# Fitting a nanobody to a SET domain protein, one side chain at a time

How does a binder grip a surface that is both greasy and charged? This site, on a SET domain-containing protein from Candidatus Kaiserbacteria, mixes leucines and valines with arginines and glutamates. Covering the nonpolar groups can pay well, but any charge buried along the way needs a partner to replace the water it loses.

The target sequence is: MSNGTEKVGPQKEGVGEEVEIKDSAIEGRGVFATRDFHIGETVFVWDTSHEVNENAVKTLPAEDARYLTRHNGKYFLMPEPMRYMNHSCEANTRPENGKDVATREIKAGEEITSDYRPQLLKGERLVCSCGTLSCQGFIIGIAD

The starting nanobody is: EVQLVESGGGLVQAGGSLRLSCVASGIPLGSGYMAWYRQPPGNERDWVATIARSSTTYADSVKGRFTVSRDNAKNTLYLQMNSLEPEDTATYYCWDSGLQIWGQGTLVTVSS

Predicted structure:
């Protein structure tokens, strides 16, 4: 995956990286498929090339700080397009071994979503506006 | 280093109020999800309230008495606690879900 690109590149190089960023009915901006993905297909390979050291974290501009994440004691600046991935109670991807893989067929033009619940601590509630039939209006955390 | 620092805890009589603050050090507060938790003496840490970009949520036990808010200009997360009860006695922690870090906590003691 090419670093620094605003959109995932054309399909001739990477598996599951053909997406674009558009306004979302769920919240703000969202990530949208530009082609069909089949169940089990890789949509994203996580880009770990954006690791930042602790000193660089201290000097991050505010507009970048919101995309900072911490994993295994290291800091990463979440790149586009992943930084715009929204939650859905009927998410069409799941994490698998450093990848986001389709949990069902995703049609071109469809918003690509993830399930935030495993990343929220048990009992924590966020308001959810995903609009799916199973949505109860909240994202409820399940992490210990 | 990036830290969350809580303050504003102390001893208060039942029925009283306190306002807790959580200031991010070494990074501006983002627009991500932040939360308050509390740990009563000898018990597990319990969720209290969450603030997202445009919404807030509360545990049933504090709803109507506690208010979470964020002041981005001051880089501070707040918890306004009114009508305090002895059951609210706990160490209160702020949590940043994106960075996955806890503050060190501030003790609130509510006496009857």

Numbering runs sequentially along each chain, without an antibody scheme. Every structure and effect described here is predicted, and no binding measurement is involved.

Initially, the nanobody's CDR1 loop lies against the target's helical residues Val57, Ala62, Ala65 and Arg66. CDR2 and nearby framework residues cover the target from Leu121 to Val127, while CDR3 meets its strand from Leu68 to Arg70. Each variant is compared with the working design, the best one so far.

## p.Pro28Leu

This CDR1 replacement gives a poorer predicted binder. The binder's Pro28 rests against the target's Ala62, whereas with leucine the complex cannot be modelled with confidence. Leucine is also nonpolar, but it lacks the ring that restrains the backbone, which may matter in this loop. The starting sequence remains the working design.

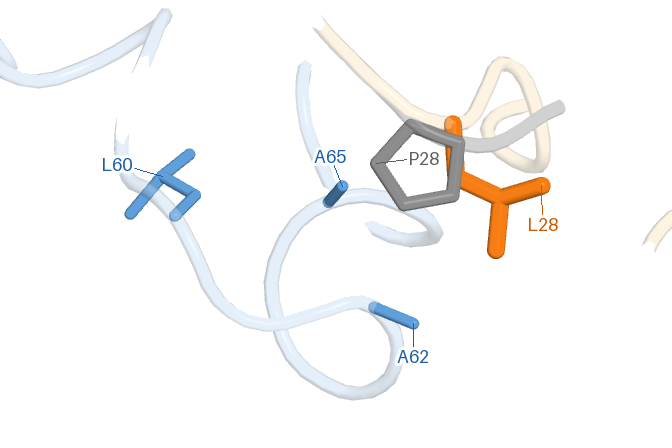
p.Pro28Leu near the target's Leu60, Ala62 and Ala65, with the old side chain in gray, the new one in orange and target residues in blue. Throughout, dashed lines are the polar contacts of just the one model drawn; the discussion ignores those that don't recur across predictions.

## p.Ser31Asp

Computed binding goes up with p.Ser31Asp. In CDR1, serine donates or accepts a hydrogen bond with the target's Arg66; aspartate packs against that arginine instead, and the binder's Leu99 gains contact with the target's Arg70. No salt bridge appears in this model, but a negative charge beside a positive one is a plausible source of the gain. Asp31 joins the working design.

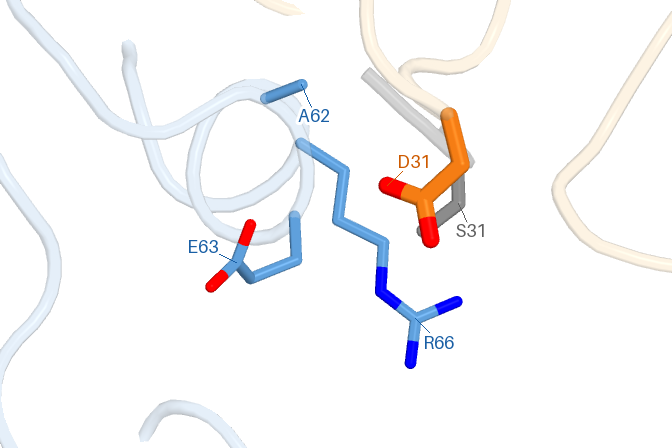
p.Ser31Asp beside the target's Ala62, Glu63 and Arg66.

## p.Pro28Leu with Asp31 present

On this background, p.Pro28Leu leaves computed binding about level. Proline touches the target's Leu60 and Ala62, and leucine keeps only Ala62. Elsewhere, the binder's Ser97 gains a hydrogen bond to the target's Glu124, while its Leu99 loses the target's Arg70. These shifts may offset one another, so leucine can be tolerated without offering an advantage. Proline stays.

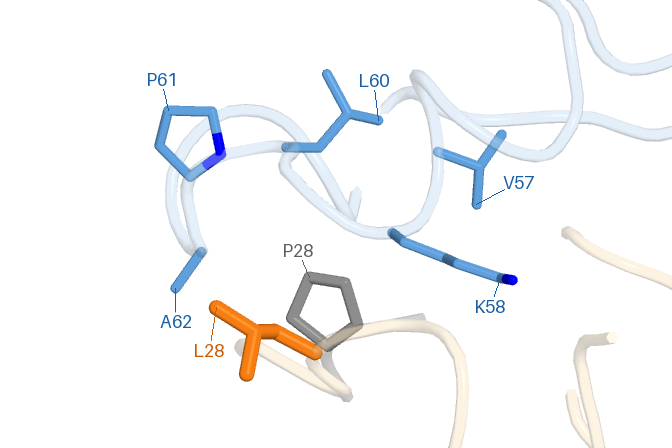
p.Pro28Leu with the target's Val57, Lys58, Leu60, Pro61 and Ala62.

## p.Ala52Phe

The calculation strongly disfavors p.Ala52Phe. This CDR2 alanine just grazes the target's Leu126, and the phenylalanine only brushes the target's Glu27. Although the binder's Tyr33 and Tyr37 pick up packing against the target's Glu124, the new ring finds no nonpolar partner. That may contribute to the loss, though it hardly explains its size. The replacement is dropped.

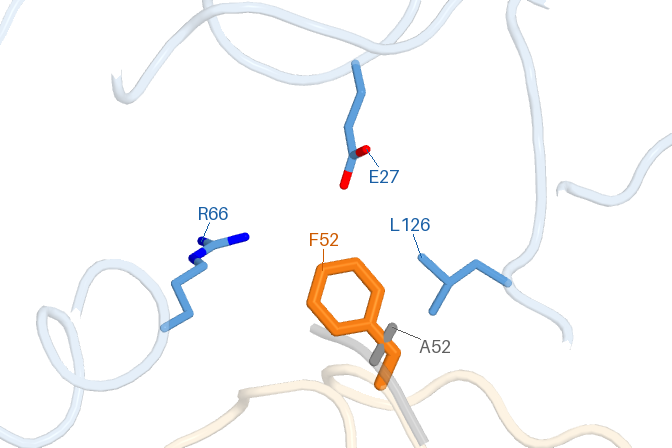
p.Ala52Phe among the target's Glu27, Arg66 and Leu126.

## p.Ile101Pro

With proline at CDR3 position 101, the modelled interaction gets much weaker. Isoleucine lies against the target's Arg70, whose long side chain offers some nonpolar surface, but the proline variant has no reliable docking arrangement. Proline removes a backbone NH and restricts the chain's angles, so it may distort the loop. Ile101 is kept.

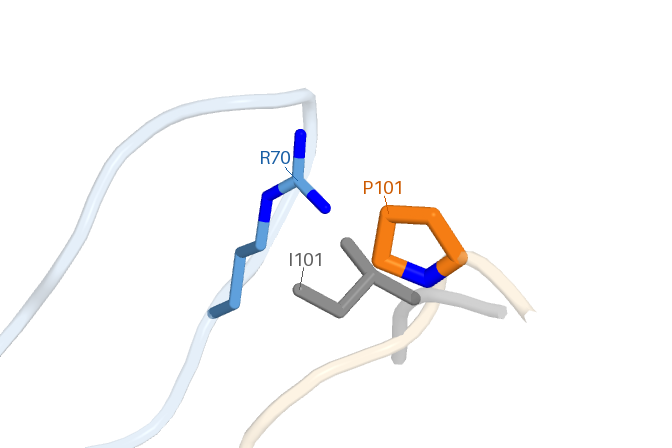
p.Ile101Pro next to the target's Arg70.

## p.Asp31Tyr

Tyrosine at position 31 makes a poorer predicted binder. Like aspartate, it packs against the target's Arg66. The binder's Tyr33 gains the target's Leu120, while its Leu99 loses the target's Arg70. An aromatic ring can pair well with arginine, but the result suggests that a compact negative group suits this spot better. The working design retains Asp31.

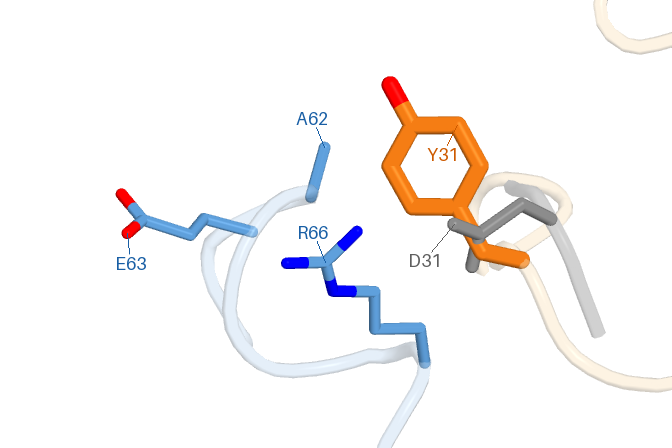
p.Asp31Tyr beside the target's Ala62, Glu63 and Arg66.

## p.Thr57Tyr

Computed binding falls sharply with p.Thr57Tyr. In CDR2, Thr57 hydrogen-bonds to the backbone of the target's Arg125 and nestles against that residue, Leu126 and Phe138. The tyrosine variant yields no trustworthy complex. Its hydroxyl sits much farther from the backbone, so it probably cannot make the same bond, and its ring may crowd the site. Threonine remains.

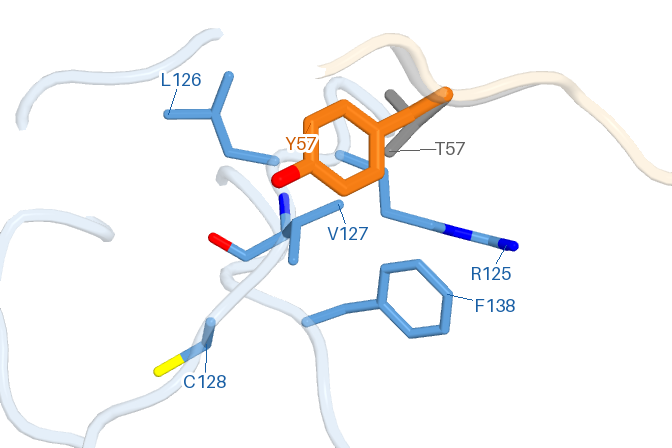
p.Thr57Tyr laid onto the earlier design's pose, with the target's Arg125, Leu126, Val127, Cys128 and Phe138.

## p.Gly32Asp

This variant is a far poorer predicted binder. The binder's Gly32, in CDR1, makes only glancing contact with the target's Arg66, and with aspartate the nanobody's placement becomes uncertain. A nearby arginine is evidently not enough to make an acid welcome. The loop may need glycine's small size or backbone freedom, and Gly32 is retained.

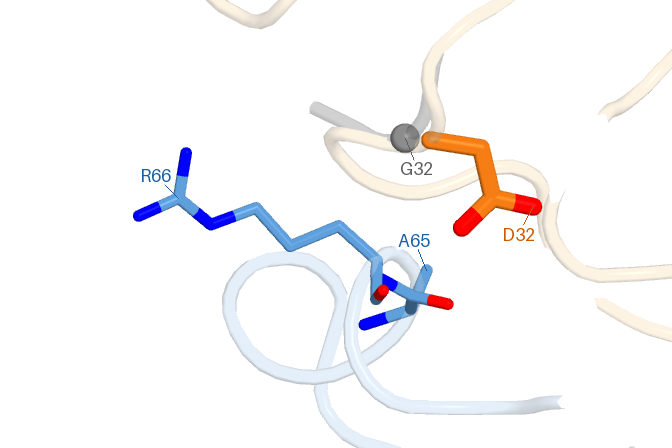
p.Gly32Asp laid onto the earlier design's pose, near the target's Ala65 and Arg66.

## p.Met34Gly

The modelled interaction gets stronger with p.Met34Gly. Neither residue makes steady contact with the target from this CDR1 position. Next door, however, the binder's Tyr33 leaves the target's Leu126 to pack against and hydrogen-bond with Glu124, and the binder's Tyr37 regains a hydrogen bond to that glutamate. The effect seems indirect: removing methionine's bulk may let its neighbors settle differently. Gly34 is carried forward alongside Asp31.

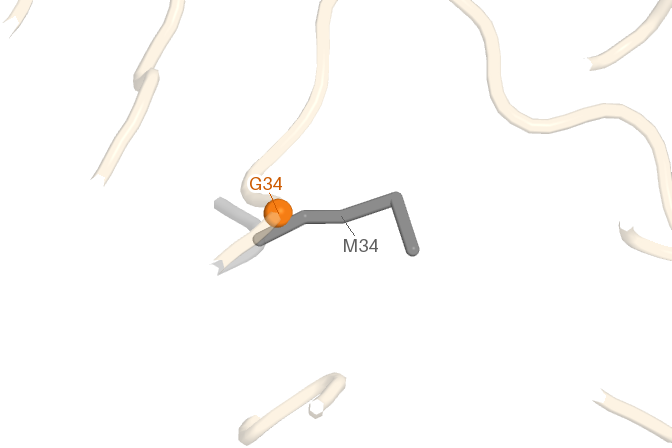
p.Met34Gly, with no target residue close enough to be drawn.

## p.Pro28Glu

Glutamate at position 28 is heavily disfavored by the calculation. The binder's proline sits against the target's Leu60, while the glutamate variant has no convincing bound arrangement. A charge is probably a poor match for this nonpolar patch, which fits with leucine being tolerated on one background. Pro28 stays in place.

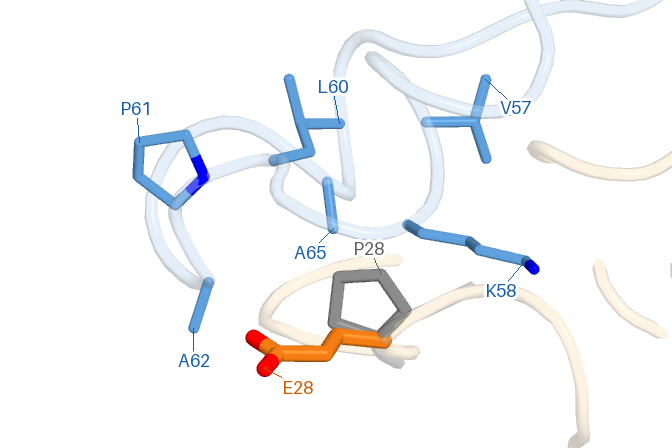
p.Pro28Glu laid onto the earlier design's pose, with the target's Val57, Lys58, Leu60, Pro61, Ala62 and Ala65.

## p.Ser97Tyr

For p.Ser97Tyr, computed binding goes down steeply. The CDR3 serine only skims the target's Gln119, and tyrosine reaches far enough to pack on its Leu120. Meanwhile, the binder's Tyr33 returns to the target's Leu126, losing its hydrogen bond and packing with Glu124, and the binder's Thr50 also stops packing there. The new contact appears to cost more than it supplies, and Ser97 is kept.

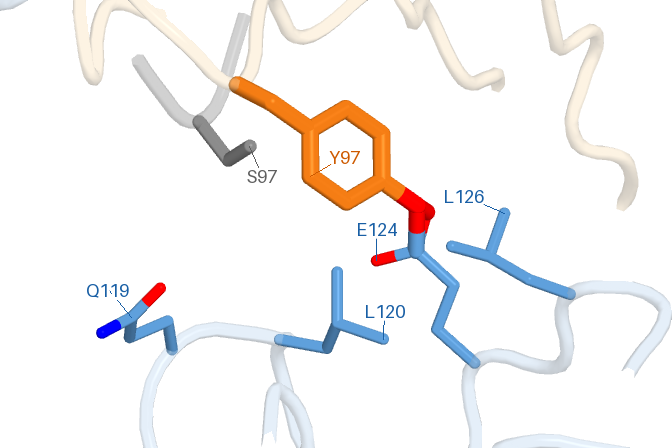
p.Ser97Tyr among the target's Gln119, Leu120, Glu124 and Leu126.

## p.Arg53Thr

Replacing this CDR2 arginine with threonine makes the modelled interaction far weaker. The binder's Arg53 forms a salt bridge with the target's Glu27 and packs against the target's Arg66, despite their like charges. With threonine, no dependable complex emerges. The short, neutral side chain removes the repulsion but also the salt bridge, which seems to matter more. Arginine stays.

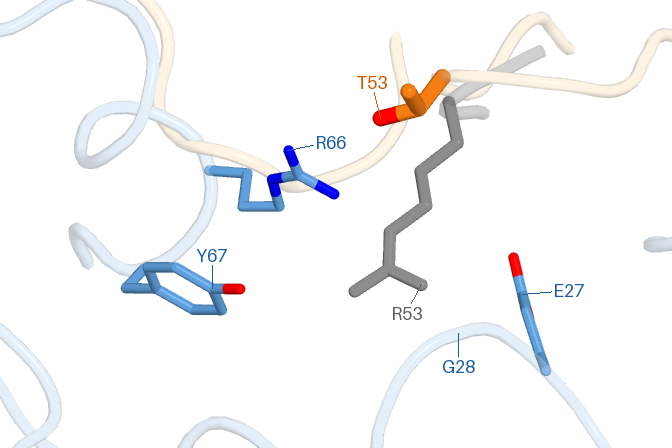
p.Arg53Thr laid onto the earlier design's pose, with the target's Glu27, Gly28, Arg66 and Tyr67.

## p.Gly26Ser

A much poorer predicted binder results from p.Gly26Ser. The CDR1 glycine lightly touches the target's Val57 and Lys58, and serine packs against Lys58. The binder's Tyr33 gains the target's Leu126, but its Ile27 and Pro28 lose the target's Leu68 and Leu60, respectively. The salt bridge from the binder's Asp60 to the target's Arg125 also disappears. Even a small side chain may shift this loop, and Gly26 is preserved.

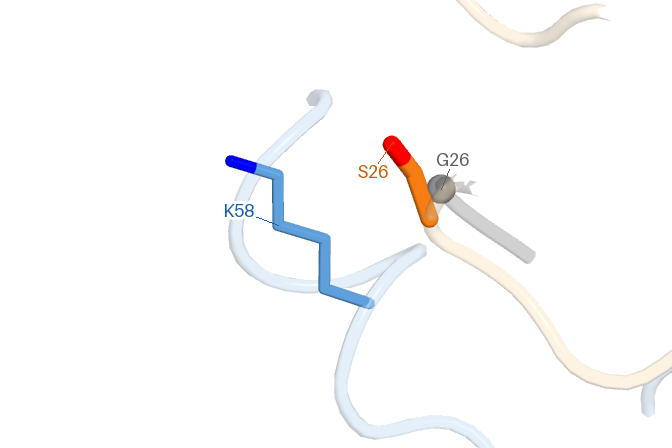
p.Gly26Ser beside the target's Lys58.

## p.Asp31Ser

Restoring the original serine is strongly disfavored by the calculation. Aspartate only grazes the target's Ala62 and Arg66 in this comparison, and serine packs on its Ala65. The binder's Tyr33 gains the target's Leu126, but the binder's Glu1, Val2 and Pro28 lose their links to the target's Glu54, Tyr75 and Leu60, respectively. Because charges attract without close contact, Asp31 may help orient this side of the nanobody. It remains in the working design.

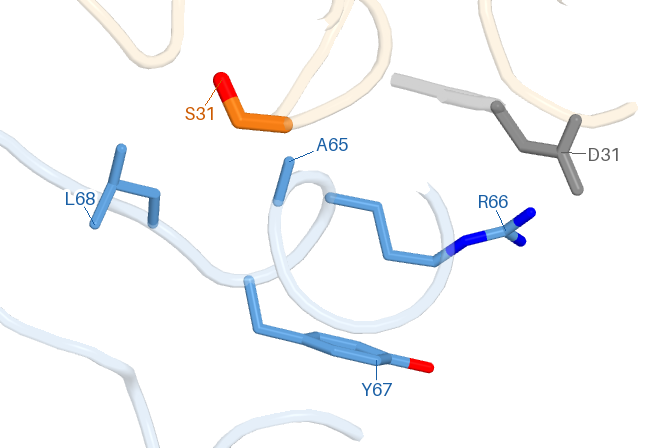
p.Asp31Ser with the old binder laid onto the new pose, near the target's Ala65, Arg66, Tyr67 and Leu68.

## p.Ala52Phe with Gly34 present

Here p.Ala52Phe is favored by the calculation. Where alanine scarcely reaches the target's Leu126, phenylalanine now packs against it, a natural nonpolar pairing. The only sequence difference from the earlier phenylalanine variant is p.Met34Gly. That replacement draws the binder's Tyr33 away from Leu126, which may leave room for the ring. Phe52 is adopted.

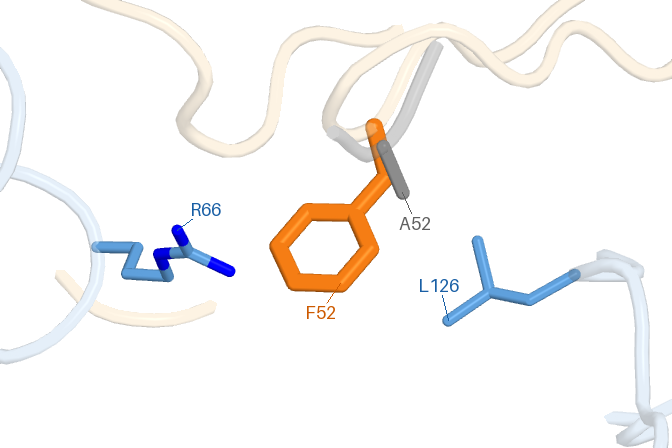
p.Ala52Phe with the target's Arg66 and Leu126.

## What this target wants from a binder

The best design overall is p.Ser31Asp + p.Met34Gly + p.Ala52Phe, a far better predicted binder than the starting nanobody, with a confidently modelled interface.

Its sequence is: EVQLVESGGGLVQAGGSLRLSCVASGIPLGDGYGAWYRQPPGNERDWVATIFRSSTTYADSVKGRFTVSRDNAKNTLYLQMNSLEPEDTATYYCWDSGLQIWGQGTLVTVSS

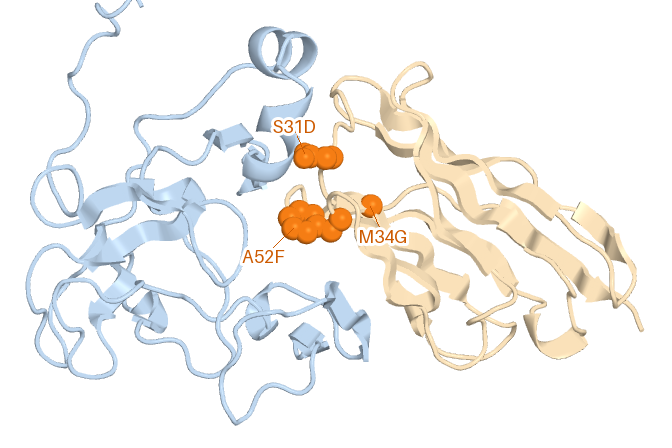
The whole final complex, with the target in pale blue, the binder in pale orange and side chains that differ from the start as orange spheres.

The predictions favor complementary charges at the binder's positions 31 and 53. In the final model, Asp31 forms a salt bridge with the target's Arg66, and Arg53 forms one with the target's Glu27. They also favor hydroxyl groups around the target's Glu124, supplied by the binder's Tyr33, Tyr37 and Thr50, and a compact threonine at binder position 57 to bond with the backbone of the target's Arg125.

Nonpolar side chains carry much of the rest. The binder's Ile27 and Pro28 cover the target's Val57, Leu60, Ala62 and Leu68, and its Leu99 lies along the target's Leu68 to Arg70. The binder's Trp95 and Trp102 meet the target's Leu121, while its Trp47 covers the target's Gly123 to Arg125, although none of these tryptophans is varied here. Phenylalanine at binder position 52 is favored against the target's Leu126, but only on the background with Gly34.

On the binder, the predictions favor keeping glycine at 26 and 32, and avoiding glutamate at 28, tyrosine at 31, 57 or 97, and proline at 101. Above all, they favor new contacts that leave the existing ones intact.